The binder covers a largely nonpolar patch on Ribonuclease H from Campylobacterales, where helices meet the edge of a sheet, with charged side chains around the rim. All structures and binding outcomes here are computed; none comes from an assay.

Target: MKWVTLFCDGSSLGNPGDGGWCGILRYKDKEKIISGGESNATNNQMELKALINSLKALKEPCYVKVVSDSTYVLDGLSKWLPNWIKKDFKNVKNPDLWREFIEVSKPHKIEIMWVKGHSGHIENEKCDKIAKQEALKIKNARMGYGTTKEI

Starting binder, 71 residues: DDEMVVIQAYFYSNYQPGKDPTSDEEARKIIREVIESFDGAEELTEEEMNELIERAFPLFLEFIEERRKQQ

In silico complex, binder last:
């Protein structure tokens, strides 16, 4: 199995609001940046979508070390097990996203490494900036500011 | 299956070098402690707990072996 590092972050302008997400996949000296945005999103939805979409970009089973400054994925896992055992997603926010995360994770070995925010991890800072830029793109497109009609 | 994805992610995320089990009994105890750390684990019957432990056991052993290769 290849060892891949995934740096990811999500952001929203409001909770919910215009959202953006970013993942940076690194294997040896190679790097792939993946990002996107959507409206009516929460921060937690964007963090989970960063994970989901980045894992989907892997073309084969990998050992994946996820580096994040959010405990949301770990907290979601601890709250999910009772509902999963009962075969019921009651009281779990974002159940469809969590189902999708589980499905895309199955071929891989996932380690989630929490890092303290502002700890000097350049890649997490890059993800944060890109996620915020994606959210602003969604806001500008929704409000019509991002269209350049003249000139 | 889906429960095992969650439990495995927890193994990988909380691994502590030098605390590998020395017996099958110790391995099962570690797995039980992991399951008990989840919110709502107190609602599990002993039968449900034992089923989860036995399903997780071969995956836990695989995890330990993989981490040793990566050290």
């Amino acid at each position: 199995m290849k060892w891949v590092t995934l740096f990811c972050d999500g952001s929203s302008l409001g909770n919910p609001g215009d959202g953006g997400w970013c993942g940076i996949l690194r294997y040896k000296d190679k790097e792939k940046i993946i990002s996107g945005g959507e409206s009516n999103a929460t921060n937690n939805q964007m963090e989970l979508k960063a994970l989901i979409n980045s894992l989907k970009a892997l073309k084969e089973p990998c050992y994946v070390k996820v580096v994040s400054d959010s405990t949301y994925v770990l907290d979601g896992l601890s709250k999910w097990l009772p509902n999963w055992i009962k075969k019921d997603f009651k009281n779990v926010k974002n159940p469809d996203l969590w189902r999708e995360f589980i499905e895309v994770s199955k071929p891989h070995k996932i380690e989630i490494m929490w890092v303290k925010g502002h700890s000097g991890h350049i890649e997490n800072e890059k993800c944060d900036k890109i996620a915020k830029q994606e959210a602003l793109k969604i806001k500008n497109a929704r409000m019509g500011y991002g269209t350049t009609k003249e000139i | 299956d889906d429960e095992m994805v969650v439990i495995q992610a927890y193994f990988y995320s909380n691994y502590q070098p030098g605390k590998d089990p020395t017996s099958d009994e110790e391995a099962r105890k570690i797995i039980r402690e992991v399951i008990e750390s989840f919110d709502g684990a107190e609602e599990l019957t002993e039968e449900e707990m034992n089923e989860l432990i036995e399903r997780a056991f071969p995956l836990f052993l695989e995890f330990i072996e993989e981490r040793r290769k990566q050290q």

The target's helices contribute L77, S78, L81, I85 and I102, and its strands W3, Y63 and K109 through I112. Each step mutates the template, the best binder so far, and is compared with it.

## Step 1

Q: Suppose someone swaps in D2P, E3Q, V5E and L52I. Is that a predicted upgrade for binding?

A: No, a downgrade, with no reliable pose. In the template, D2 forms a salt bridge with target K106, V5 lies against target I102 and K106, and E3 and L52 touch target I85. Removing the bridge and charging a nonpolar contact may both hurt. The template stays.

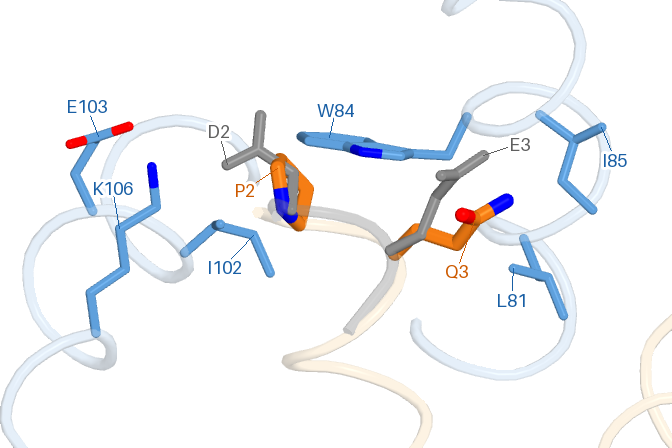
E3Q and D2P, overlaid on the earlier pose near target W84, I85 and K106, with old side chains gray, new ones orange and target residues blue. Throughout, dashed lines are the polar contacts of just the one model drawn; the text goes by what most predictions agree on, which may be fewer bonds.

## Step 2

Q: Does A9I improve, impair or maintain predicted binding?

A: It improves it greatly. In helix 1, A9 only grazes target L77 and I110, whereas isoleucine packs against both and reaches F101. It probably fills a hydrophobic hollow that alanine leaves open. Although binder E43 loses its salt bridge to target K86, this becomes the template.

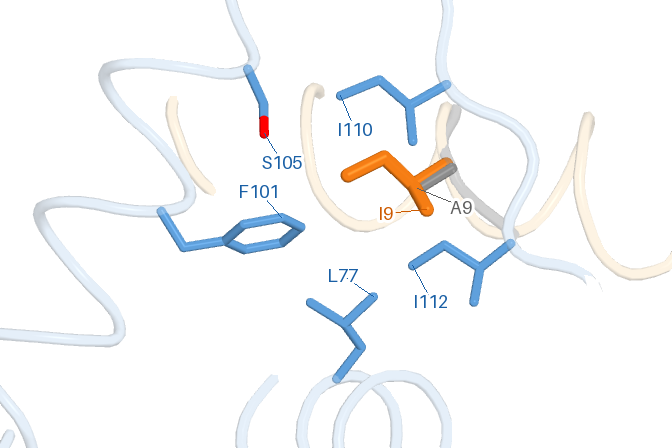
A9I beside target L77, F101 and I110.

## Step 3

Q: Can you tell whether Y10M with E66D improves or worsens modelled binding?

A: The pair improves it and is kept. M10 rests on target S78 as tyrosine does, and D66, in helix 3, retains the hydrogen bond to target Y63. The unchanged contacts do not explain the gain.

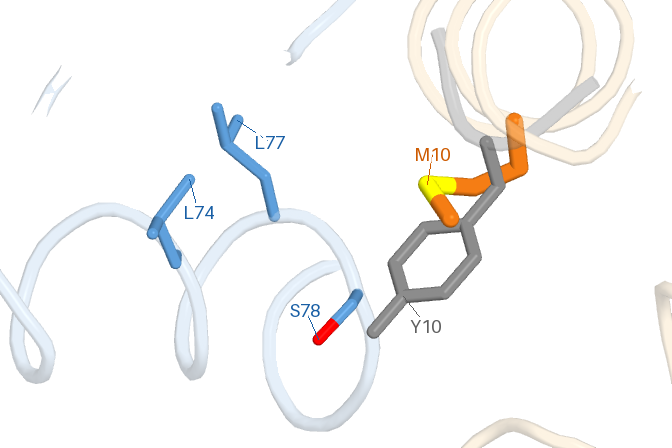
Y10M near target L74, L77 and S78.

## Step 4

Q: Would V5K, I9N, Y12E and F38T be a predicted upgrade?

A: No, a large downgrade, and the binder cannot be placed confidently. Four packing residues become polar or charged, including I9 against target F101 and loop residue F38 against target P82. Losing so much nonpolar surface plausibly undoes the interface.

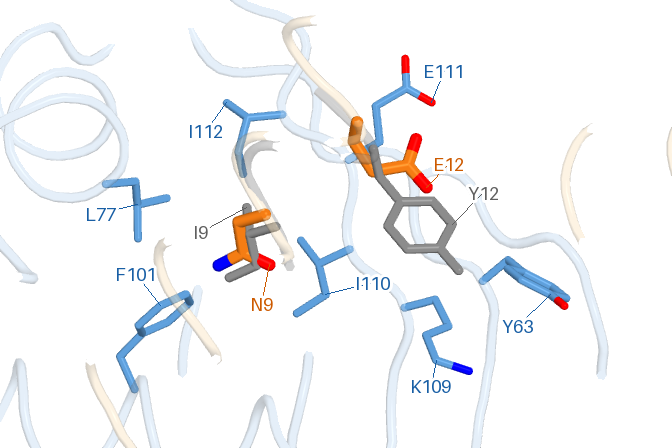
I9N and Y12E, overlaid on the earlier pose near target F101, K109, I110 and E111.

## Step 5

Q: What is your estimate for I9S, M10Y, K19E and D66E?

A: They likely impair binding severely, and no dependable pose emerges. Two mutations reverse step 3, while K19 has no lasting target contact. Serine is too small and polar to replace I9 against target F101, I110 and I112, making it a suspect, though an unproven one.

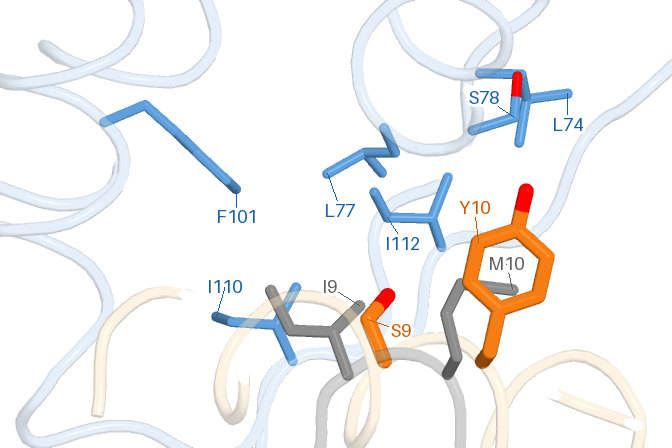
I9S and M10Y near target S78, F101 and I110.

## Step 6

Q: Do I9S, D24T, D66E and Q70R improve or worsen predicted binding?

A: They worsen it greatly. S9 hydrogen-bonds to the backbone of target I110 but gives up isoleucine's packing. E66 still bonds to target Y63, R70 still touches target W3, and position 24 stays out of contact. That suggests the lost packing is the main cost.

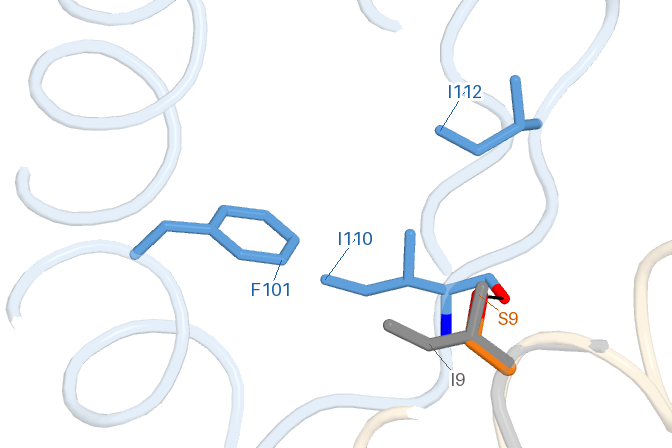
I9S beside target F101, I110 and I112.

## Step 7

Q: Suppose we introduce Y12F, D39N, E62Y and D66K. Does the prediction show an upgrade?

A: No, a steep downgrade. F12 touches more of the target's strands, and N39 keeps a backbone hydrogen bond, shifted from target K79 to S78. However, Y62 forfeits the salt bridge to target K109, and K66 trades the bond with target Y63 for contact with W3. These polar losses may outweigh the added packing.

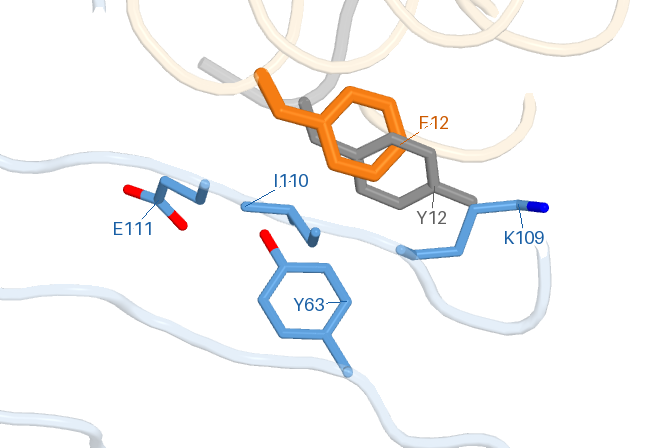
Y12F beside target Y63, K109, I110 and E111.

## Step 8

Q: Would you expect D2E with F38V to improve, impair or maintain binding?

A: They likely impair it. E2 keeps the negative charge but misses the salt bridge to target K106. The smaller V38 touches target S78 and L81, letting go of K79 and P82. Either change could be responsible.

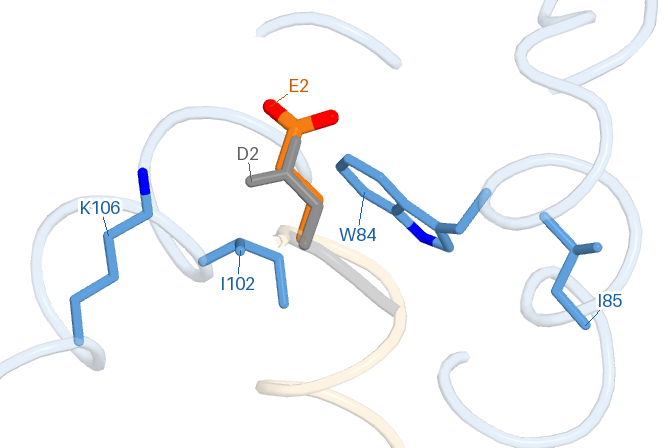
D2E near target W84, I102 and K106.

## Step 9

Q: Does D66I make modelled binding better or worse?

A: Much worse. Isoleucine packs against target W3 and Y63 but cannot make aspartate's hydrogen bond to Y63. Since this is the only mutation, it is good evidence that position 66 needs a polar partner for that tyrosine.

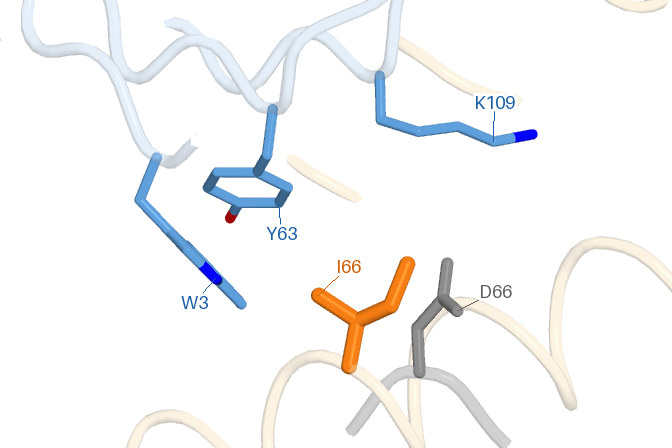
D66I near target W3, Y63 and K109.

## Step 10

Q: If someone swaps in V6F and D39Y, is that a predicted upgrade?

A: No, a large downgrade. F6 meets the same target residues as valine, L81 and P82. Y39 lies against target P82, and the loop's backbone hydrogen bond to target K79 disappears. The two bulky rings may nudge the loop out of place.

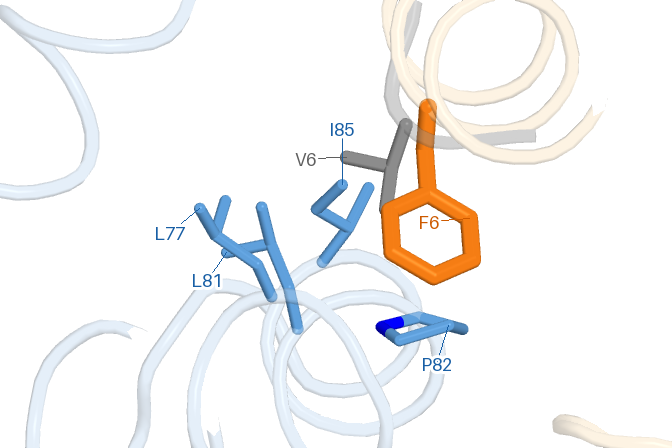
V6F near target L77, L81 and P82.

## Step 11

Q: Is I9N likely to improve, impair or maintain binding?

A: Likely to impair it. Asparagine touches target I110 and hydrogen-bonds to its backbone, but loses F101 and I112. As with serine, a new bond appears to be poor payment for hydrophobic packing, even with further bonds forming elsewhere.

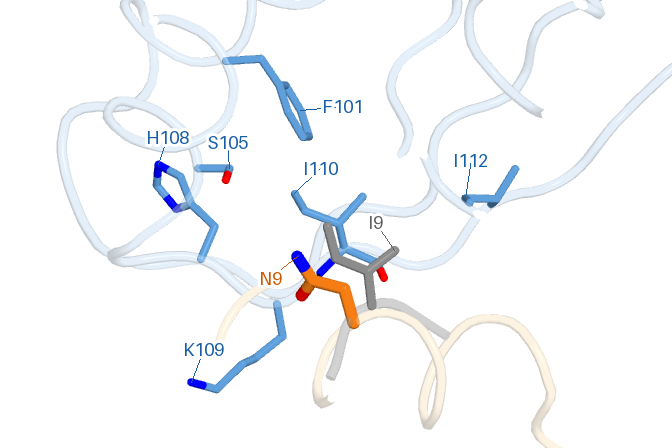
I9N beside target F101, I110 and I112.

## Step 12

Q: Can you tell whether Y12F alone improves or worsens predicted binding?

A: It worsens it. Phenylalanine keeps tyrosine's contacts with target K109 and E111 and adds Y63 and I110, so the contacts do not account for the loss. Perhaps the hydroxyl suits these charged neighbours, although it shows no hydrogen bond to them.

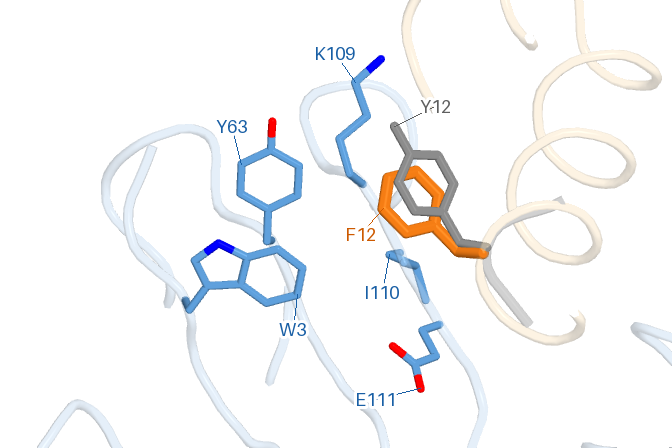
Y12F among target Y63, K109, I110 and E111.

## Step 13

Q: Would swapping in D2Y, S13A, S37M and G40Y be a computed upgrade?

A: No, a major downgrade, with the pose left uncertain. Y2 cannot form the salt bridge to target K106, and A13 lacks the hydroxyl to bond with target I112's backbone. Bulk also arrives at positions 37 and 40, which only brush the target in the template. Any of these could contribute.

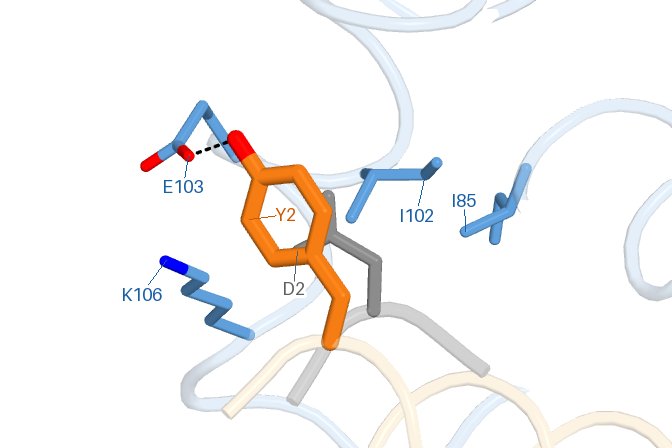
D2Y near target I85, I102 and K106.

## Step 14

Q: How would you estimate the effect of E3L, S13T, I64L and D66N?

A: They likely improve binding, and all four enter the template. Position 3 moves from target I85 to P82, a reasonable neighbour for leucine. T13 preserves the hydrogen bond to target I112's backbone, and N66 the one to target Y63, suggesting that position 66 needs no charge. Position 64 remains off the interface. No single mutation can take the credit.

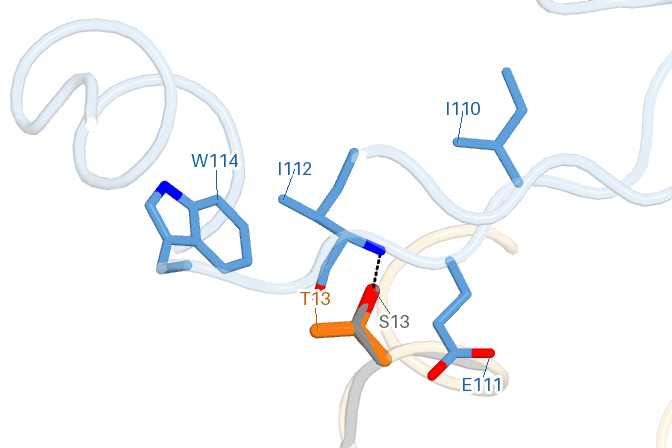
S13T near target I110, I112 and W114.

## Step 15

Q: Does F38H improve or worsen modelled binding?

A: It worsens it. Histidine keeps target K79 and P82, adds N83 and hydrogen-bonds to K86, but leaves S78. Elsewhere, binder E43 gains a salt bridge to target K87, while binder R67 loses its bridge to target E111. The more polar ring may seat the binder less well.

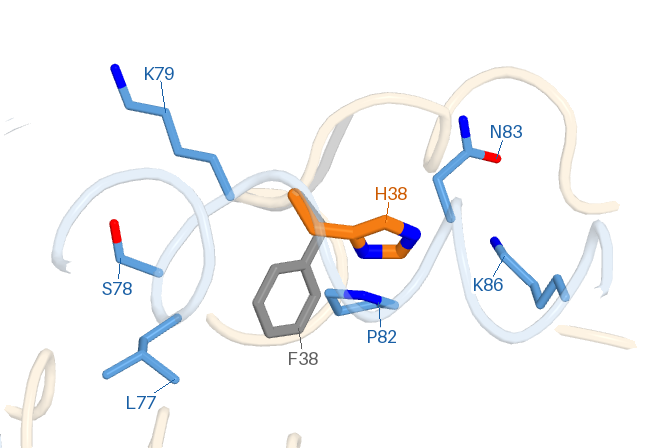
F38H near target S78, P82, N83 and K86.

## Step 16

Q: Suppose we make T13K, D39Q, N66Y and R67E. Is that a predicted upgrade?

A: No, a large downgrade. Q39 retains the backbone bond to target K79, but K13 and Y66 lose the hydrogen bonds to target I112 and Y63. E67 puts a negative charge beside target E111, where arginine forms a salt bridge. The lost bonds and the repulsion probably add up.

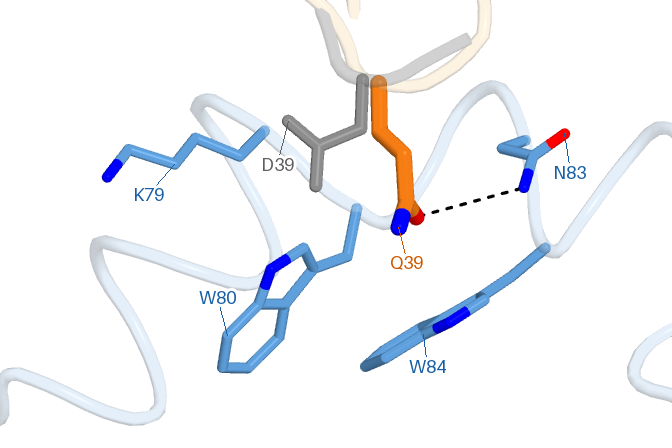
D39Q near target K79, W80 and N83.

## What the target wants

The best design comes from step 14. It carries E3L, A9I, Y10M, S13T, I64L and E66N, has a confidently modelled interface, and is predicted to bind far better than the start.

Final binder: DDLMVVIQIMFYTNYQPGKDPTSDEEARKIIREVIESFDGAEELTEEEMNELIERAFPLFLEFLENRRKQQ

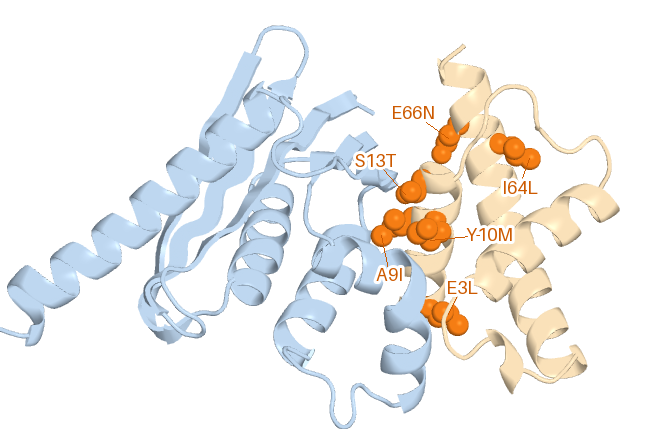
The final complex, with the target pale blue, the binder pale orange and side chains that differ from the start as orange spheres.

The predictions favor a hydrophobic face on helix 1, above all isoleucine at position 9 against target F101 and I110, supported by V5 and V6. They prefer tyrosine at binder position 12, phenylalanine at 38, and a compact hydrogen-bonding residue such as asparagine or aspartate at 66, facing target Y63.

With less direct evidence, they favor serine or threonine at 13 for target I112's backbone, an intact backbone bond from loop position 39, and complementary charges around the rim: binder D2, E62 and R67 opposite target K106, K109 and E111. They argue against small or polar residues at 9, a purely hydrophobic residue at 66, and like charges face to face.